User: A tyrosine is the only aromatic residue at this site on enoyl-CoA hydratase from the Terrabacteria group, among glutamates, serines and nonpolar side chains. How does a 63-residue minibinder sit on such a surface?

The target sequence is: MKQYRLEDLSIGDTASISKQFSESDVLGYAAVSGDVNPVHLSEEYAKTSPFKTRIVHGMLVGGLFSSIFGTIMPGIGTIYTHQSLKFTKPVFLNDTITATVTVKEKILEKNRVIFDCIAKNQNGDIVIVGEAQLMPPR

The starting binder is: MKLSEQQLENLVVVILANLPHMNPKEKRVMLETLIDILKRRGADSELIEIVEREYDRVRRENQ

Predicted complex (target, then binder):
């Protein structure tokens, strides 16, 4: 896995990953996180919700940004200090989500980098908009 | 894509731990959902039986 120090990053640099979210992913996340809301687990219950079927946990989808930061860019040694997330559309079971992070700002005196975070479904719909602040490895 | 028996057991533990925060209708929905998941995912019969006993208990308490 790569390591990007602050000097190795340029404003506008991007990294992406894609993942299809299965029922198994949702069940595993529910077990680990404790979020057993029936809108994620029960198709019968979810049919009565505004979403009309089961949805994937927003925080599970948001975890894709953490995967990029910790393993791709800036990579190993990065400390993840801040994350904002706005959940703009539901994610349904078996949707494929592409998460993309883009270097927005560098703060040299604090060894900080700020990323724009966007997640889109397979139809190009934005499902998450966010911002992250990280400390790259020295 | 196949959940391990340990993963199914973890799901049971967390759902059962949440039952005290649920009203009777919610308990029934969650336990029915859990039994359905366990059967579809091929959980060991012992695990299914634990949840079925809890479901029976919840139904009797609401009679």
């Amino acid at each position: 896995m790569k390591q990007y120090r602050l000097e190795d990053l340029s404003i506008g640099d991007t990294a992406s990953i894609s993942k299809q979210f299965s029922e198994s992913d949702v069940l595993g996340y529910a077990a680990v996180s404790g979020d057993v809301n029936p809108v994620h687990l029960s198709e019968e219950y979810a049919k009565t919700s505004p979403f009309k079927t089961r949805i994937v946990h927003g925080m599970l989808v948001g975890g894709l940004f953490s995967s990029i930061f910790g393993t791709i860019m800036p990579g190993i040694g990065t400390i993840y200090t801040h994350q904002s997330l706005k959940f703009t559309k539901p994610v349904f079971l078996n949707d494929t989500i592409t998460a993309t992070v883009t270097v927005k700002e560098k703060i040299l005196e604090k060894n900080r980098v700020i990323f724009d975070c966007i997640a889109k479904n397979q139809n190009g719909d934005i499902v998450i908009v966010g911002e992250a602040q990280l400390m790259p490895p020295r | 894509m196949k959940l391990s028996e340990q993963q199914l057991e973890n799901l049971v533990v967390v759902i059962l731990a949440n039952l005290p925060h649920m009203n009777p209708k919610e308990k029934r929905v969650m336990l029915e959902t859990l039994i359905d998941i366990l059967k579809r995912r091929g959980a060991d019969s012992e695990l299914i039986e634990i949840v079925e006993r809890e479901y029976d208990r919840v139904r009797r308490e609401n009679q």

Reply: Every structure and binding outcome here is computed, and none is measured. The binder's first helix lays Leu11 against target Leu27 and Ala31, and gathers Val14, Ile15 and Asn18 around target Val36. On its second helix, Thr33 hydrogen-bonds to target Ser42, Ile37 touches target Leu27, and Arg40 and Arg41 form salt bridges with target Glu23.

User: What happens with asparagine in place of the binder's Val14 and arginine in place of its Glu32?

Reply: Predicted binding is greatly improved. Val14 rests against target Gly34 and Val36, whereas Asn14 keeps the glycine contact and hydrogen-bonds to the backbone of target Ala30 and Ala31. Glu32 has no steady partner, but Arg32 forms a salt bridge with target Glu44. Either substitution could drive the gain, and both carry forward into the working design, the baseline for comparison.

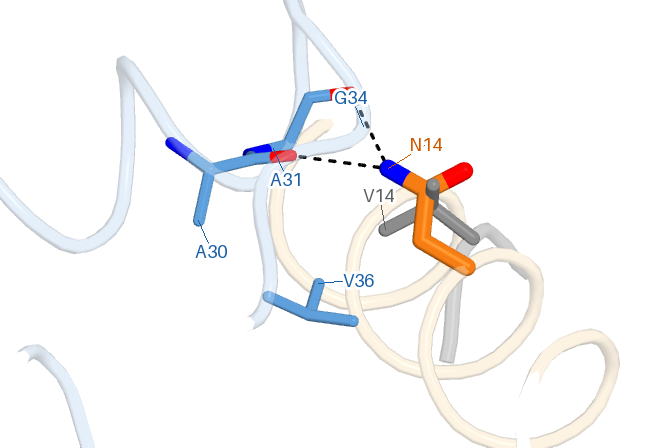
Asparagine in place of Val14 near target Ala30, Ala31, Gly34 and Val36, with the old side chain gray, the new one orange and target residues blue. Throughout, dashed lines are the polar contacts of just the one model drawn; the text follows the consensus of the predictions, so the two can differ.

User: How about asparagine in place of Leu3 and methionine in place of Leu11?

Reply: This variant underperforms badly in silico. Leu3, in the binder's opening loop, touches target Leu27, and Leu11 now touches target Ala30. The variant cannot be placed reliably, so its contacts are unknown. The leucines may supply a nonpolar fit that a polar amide and a flexible methionine together fail to match.

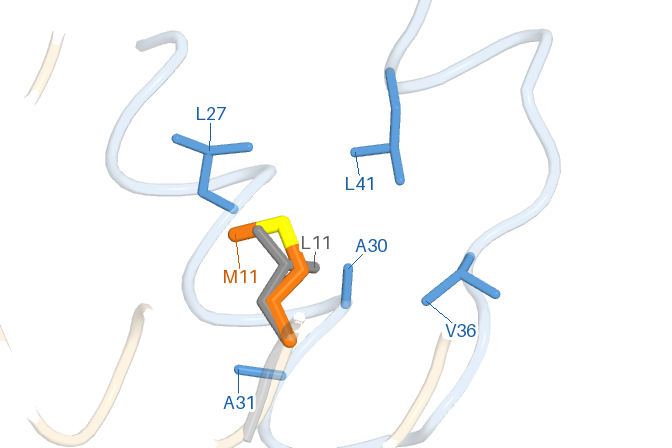
Methionine in place of Leu11, near target Leu27, Ala30 and Ala31.

User: And histidine in place of Val29, with glutamine in place of Thr33?

Reply: Predicted binding is sharply reduced. Both second-helix positions keep their neighbours, His29 against target Glu44 and Gln33 against target Leu41 and Ser42, but threonine's hydrogen bond to that serine disappears. Glutamine may be too long to reproduce it, although the histidine could also contribute.

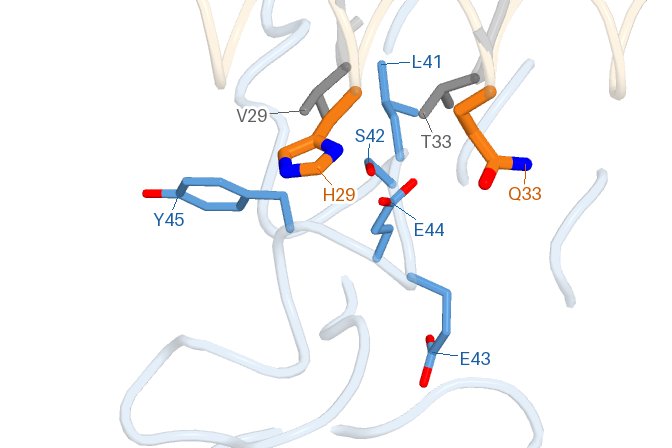
Glutamine in place of Thr33 and histidine in place of Val29, near target Leu41, Ser42 and Glu44.

User: What about tryptophan in place of Leu11 and methionine in place of Asn14?

Reply: By the model, this variant is far less likely to bind, and it has no dependable position on the target. Methionine cannot reproduce asparagine's hydrogen bonds to the backbone of target Ala30 and Ala31, and tryptophan may be too bulky for the leucine's space next door.

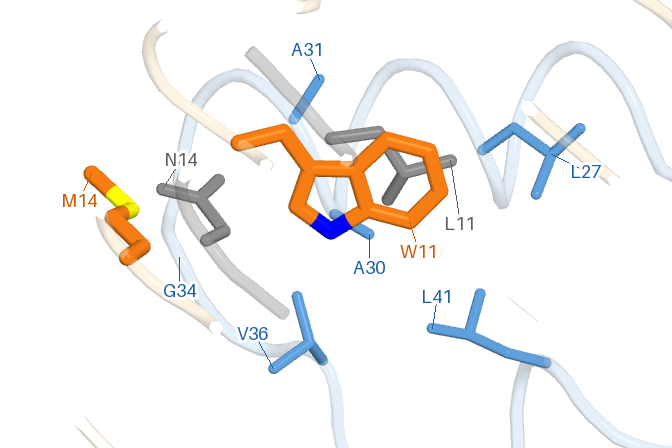
Tryptophan in place of Leu11 and methionine in place of Asn14, near target Leu27, Ala30, Ala31 and Gly34.

User: What does phenylalanine in place of Met1 do, with lysine in place of Leu11?

Reply: Predicted binding falls steeply. In the working design, Met1 hydrogen-bonds to target Ser24 through backbone and Leu11 meets target Ala30, but the variant's arrangement is uncertain. A charge in the leucine's nonpolar surroundings is plausibly costly, though its effect is not isolated.

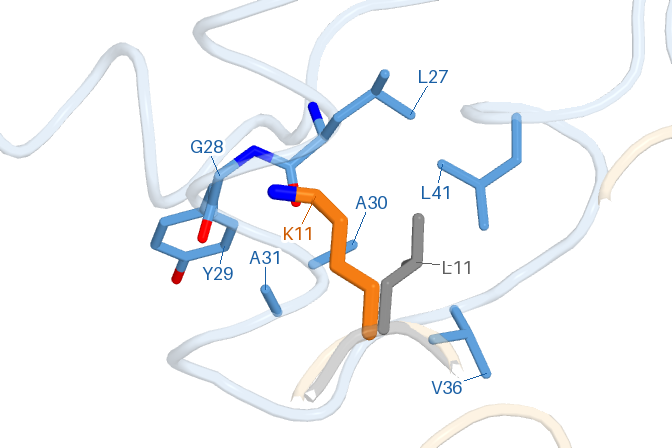
Lysine in place of Leu11, with the variant laid onto the earlier design's pose near target Leu27, Ala30 and Ala31.

User: Suppose we have histidine in place of Arg32 and serine in place of Arg40?

Reply: The variant underperforms in silico. Arg32 pairs with target Glu44 and Arg40 with target Glu23, while neither replacement holds a steady contact. Binder Thr33 also loses touch with target Leu41. Shorter, largely neutral side chains probably lack the reach and charge these glutamates favor.

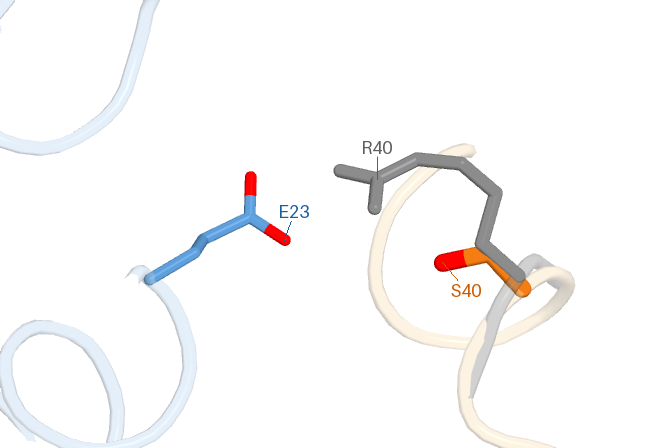
Serine in place of Arg40, near target Glu23.

User: What about aspartate in place of Met1 and arginine in place of Glu46?

Reply: Predicted binding is improved, and both substitutions join the working design. Asp1 keeps the backbone hydrogen bond with target Ser24 and adds another bond to it, a carboxylate being a good acceptor for a serine hydroxyl. Position 46, on the binder's third helix, has no steady target contact either way. Aspartate offers the more visible explanation, but the effects are not separated.

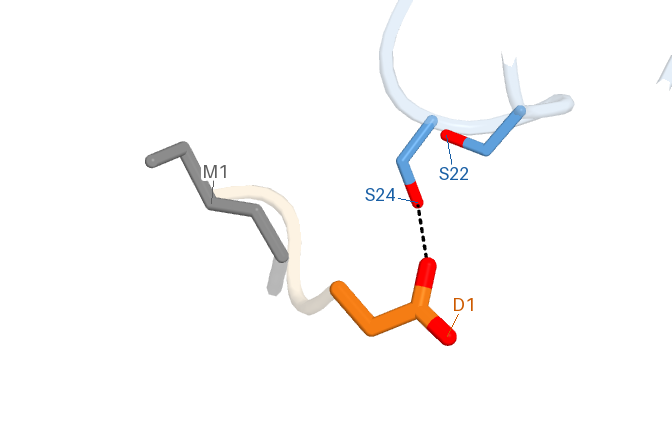
Aspartate in place of Met1, near target Ser22 and Ser24.

User: And methionine in place of Asn10, with tyrosine in place of Arg40?

Reply: The model makes this variant less likely to bind. On the first helix, Met10 keeps asparagine's contact with target Ala31 and adds target Val32. Tyr40, however, only grazes target Glu23, and binder Thr33 loses target Leu41. Giving up the arginine's salt bridge may outweigh the added packing.

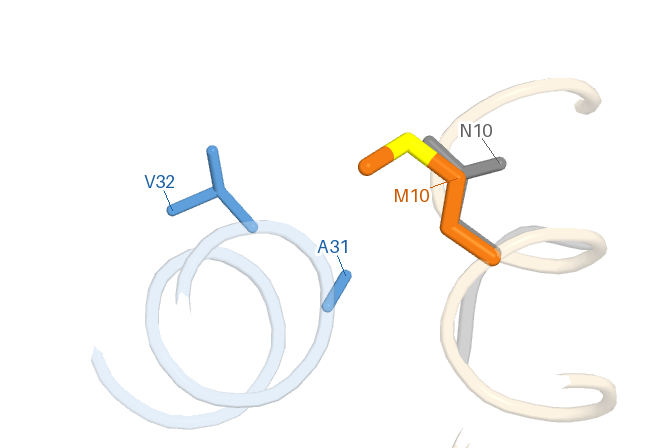
Methionine in place of Asn10, near target Ala31 and Val32.

User: How does isoleucine in place of Asn10 fare with phenylalanine in place of Val29?

Reply: It underperforms by a wide margin in silico. Ile10 still touches target Ala31, while Phe29 lies against target Tyr45 instead of valine's partner, target Glu44. Reaching the site's aromatic ring is apparently not enough, but these contacts do not explain so large a loss.

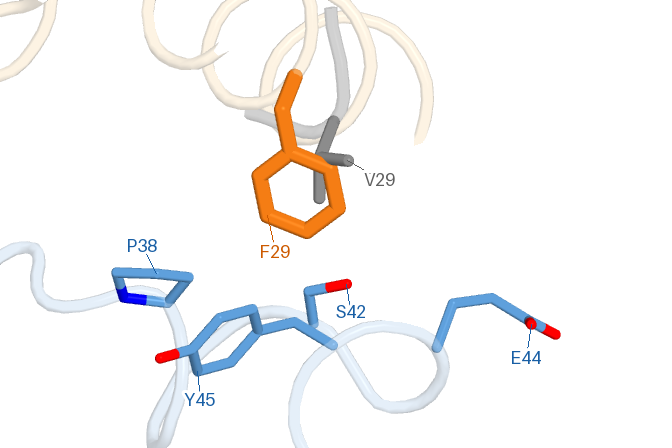
Phenylalanine in place of Val29, near target Glu44 and Tyr45.

User: What about tyrosine in place of Arg41?

Reply: This variant outperforms the working design in silico and replaces it. Arginine makes a salt bridge with target Glu23 and a hydrogen bond to target Ser24. Tyrosine hydrogen-bonds to that glutamate and lies against target Glu23, Ser24 and Leu27. The gain belongs to this substitution alone, probably because the ring covers nonpolar surface while its hydroxyl keeps a polar link.

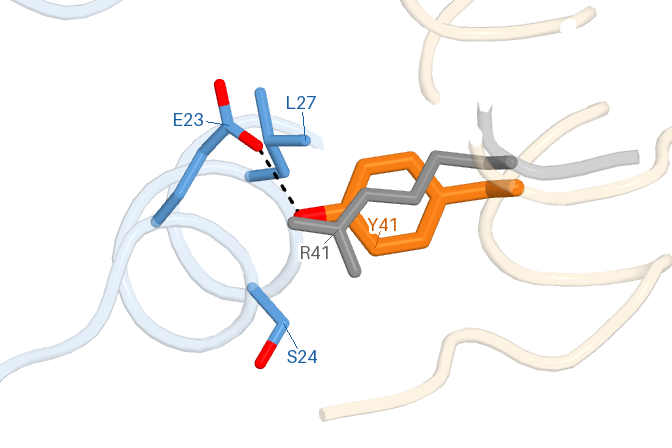
Tyrosine in place of Arg41, near target Glu23, Ser24 and Leu27.

User: And isoleucine in place of Val29, with threonine in place of Leu31?

Reply: Predicted binding is essentially unchanged. Ile29 meets target Glu44 as valine does, and binder position 31 has no steady partner before or after. Binder Ile15 and Met30 pick up contacts with target Leu41 without evident benefit, so the working design stays.

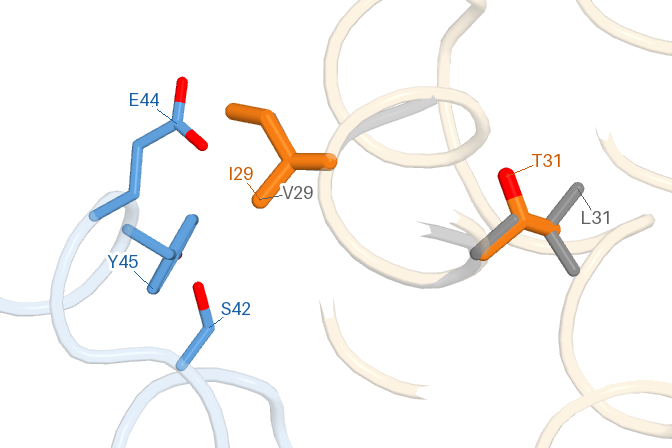
Isoleucine in place of Val29 and threonine in place of Leu31, with target Ser42, Glu44 and Tyr45.

User: What does isoleucine in place of Val29 do alone?

Reply: The variant is about as likely to bind, by the model, and is not kept. The contact with target Glu44 persists, suggesting that a slightly larger branched side chain fits but adds nothing. By comparison, threonine at binder position 31 also appears roughly neutral.

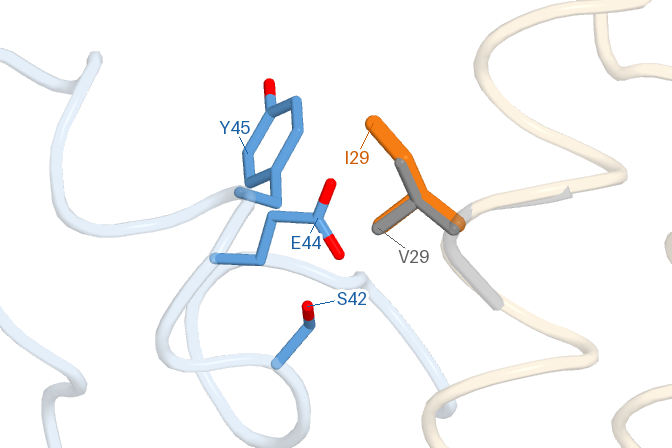
Isoleucine in place of Val29, near target Ser42, Glu44 and Tyr45.

User: How about valine in place of Ile35?

Reply: The two designs perform alike in silico, and Ile35 stays. Neither side chain at this second-helix position steadily touches the target, which probably explains why trimming a carbon matters little.

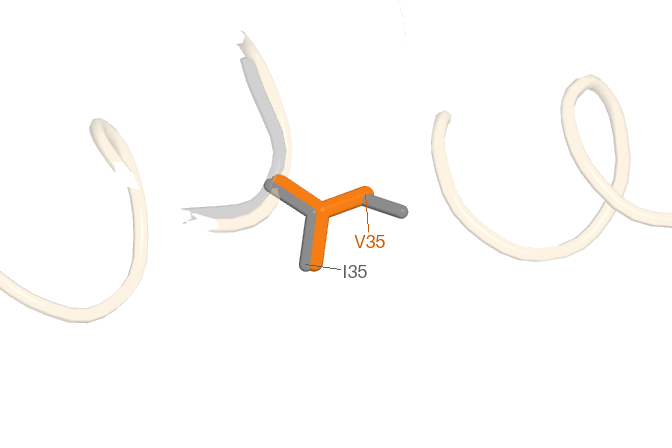
Valine in place of Ile35, with no target residue close enough to draw.

User: And aspartate in place of Glu26?

Reply: Predicted binding stays about level, so Glu26 remains. The glutamate, on the second helix, has no lasting target contact, and aspartate only brushes target Tyr45. The same charge on a shorter side chain seems to make little difference at this edge.

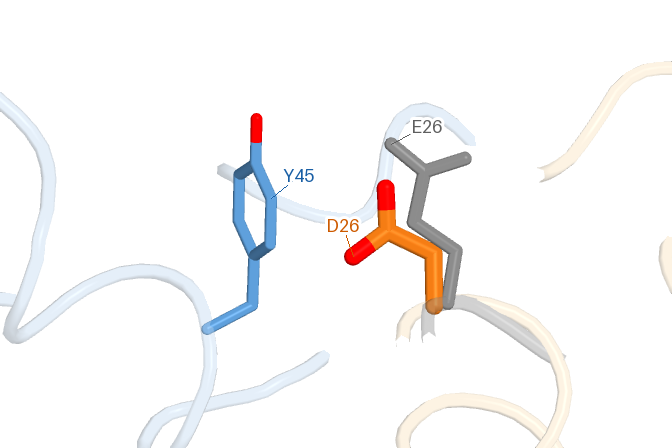
Aspartate in place of Glu26, near target Tyr45.

User: What happens with glutamine in place of Met30 and tryptophan in place of Ile37?

Reply: Predicted binding is greatly reduced. Gln30 keeps methionine's contact with target Pro38 and adds a hydrogen bond to the backbone of target Val36. Trp37 keeps target Leu27 and reaches target Leu41. Meanwhile, binder Thr33 loses its hydrogen bond to target Ser42, and binder Tyr41 no longer lies against target Glu23. The large ring may shift the second helix, buying new contacts at the cost of existing ones, though glutamine could share the blame.

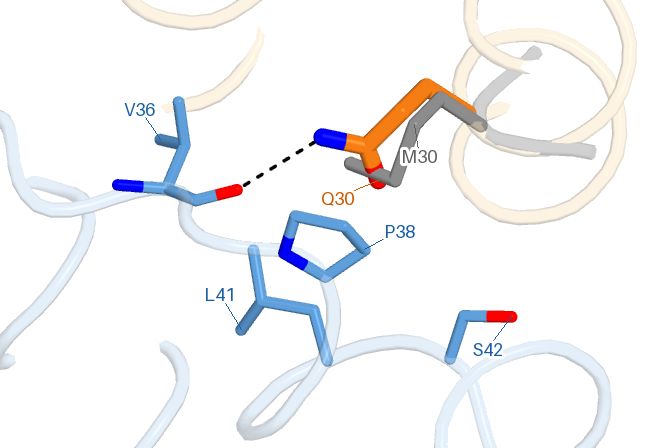
Glutamine in place of Met30, near target Val36, Pro38, Leu41 and Ser42.

User: What about tryptophan in place of both Leu3 and Gln7?

Reply: By the model, binding becomes much less likely. Gln7, on the first helix, only skims target Gly28 and Ala31, while Trp7 settles against both and target Val32. Yet Trp3 loses leucine's hold on target Ser24 and Leu27, and binder Tyr41 loses that serine too. The added bulk may unseat this end of the binder.

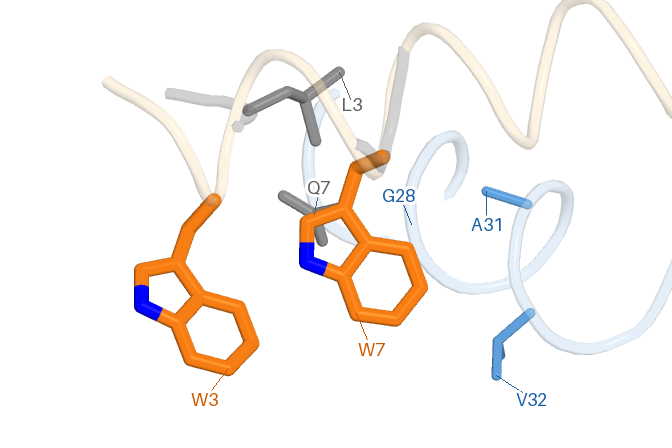
Tryptophan in place of Leu3 and Gln7, with the old binder laid onto the new pose near target Gly28, Ala31 and Val32.

User: And leucine in place of Lys2, with tyrosine in place of Asn14?

Reply: This variant underperforms in silico. Binder position 2 hardly reaches target Ser24 in either form. Tyr14 lies against target Ala31, Gly34 and Val36 but lacks asparagine's bonds to the target backbone. Binder Asp1 and Leu11 gain some packing, while binder Asn18 loses target Val36. Extra surface contact seems a poor trade for those hydrogen bonds.

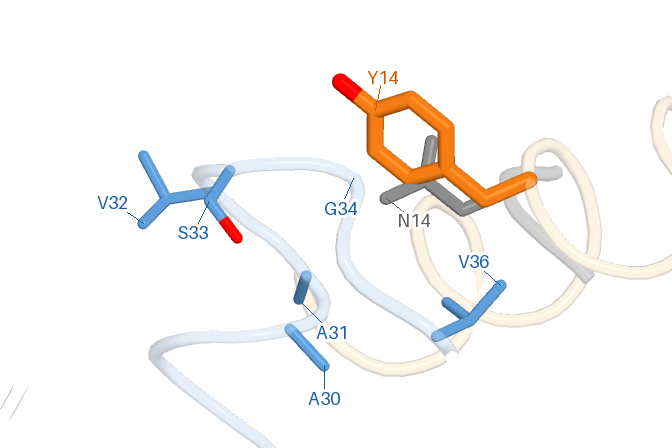
Tyrosine in place of Asn14, near target Ala30, Ala31, Gly34 and Val36.

User: How about tyrosine in place of Leu3 and alanine in place of Tyr41?

Reply: Predicted binding drops a long way. Tyr3 retains leucine's contacts with target Ser24 and Leu27, but Ala41 keeps none of the ring's contacts, nor its hydrogen bond to target Glu23. That loss is the likelier cause, although a cost from Tyr3 cannot be excluded.

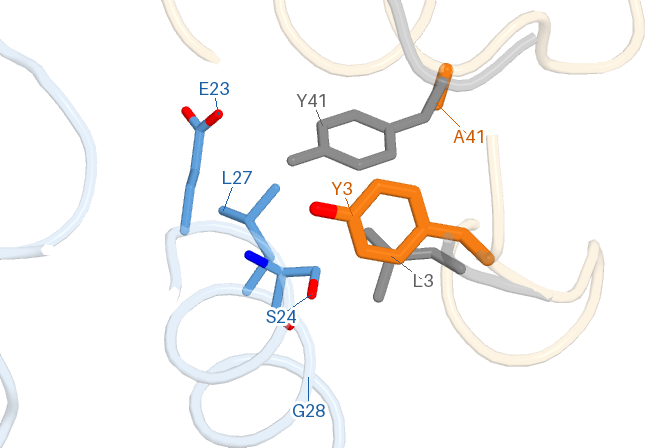
Tyrosine in place of Leu3 and alanine in place of Tyr41, near target Glu23, Ser24 and Leu27.

User: Which design comes out best overall?

Reply: It is the working design carrying Asp1, Asn14, Arg32, Tyr41 and Arg46. Its predicted binding is far better than the starting binder's, and its interface is modelled with confidence.

Its sequence is: DKLSEQQLENLVVNILANLPHMNPKEKRVMLRTLIDILKRYGADSRLIEIVEREYDRVRRENQ

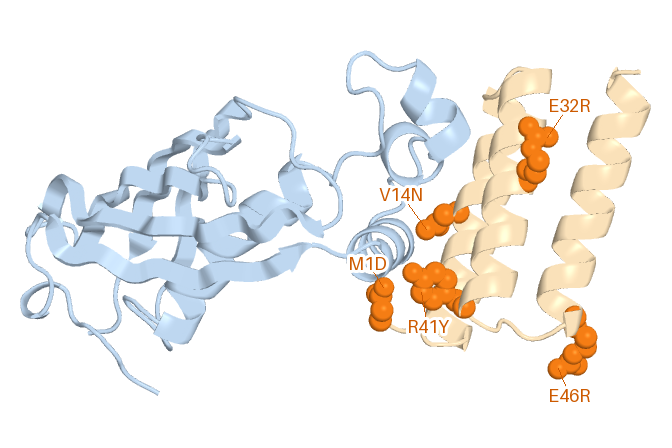
The whole final complex, with the target pale blue, the binder pale orange and the side chains that differ from the start as orange spheres.

User: What does this target want from a binder?

Reply: The predictions favor a nonpolar centre of moderately sized side chains. Binder Leu3, Leu11 and Ile37 surround target Leu27, binder Ile15 and Asn18 cover target Val36, and binder Met30 meets target Pro38. A tyrosine at binder position 41, the only gain shown in isolation, links this centre to target Glu23.

Around it, they favor short hydrogen-bonding side chains on the binder: Asn14 for the backbone of target Ala30 and Ala31, Thr33 for target Ser42, and Asp1 for target Ser22 and Ser24. Long positive side chains suit the acidic edges, with binder Arg32 reaching target Glu44 and binder Arg40 reaching target Glu23. Modest substitutions at binder positions 26, 29, 31 and 35 change little.

The predictions disfavor removing those hydrogen bonds or salt bridges, replacing binder Leu3 or Leu11, and putting rings at binder positions 14, 29 or 37, although all these cautions rest on paired substitutions. A new contact appears worth little when it comes at the expense of the surrounding fit.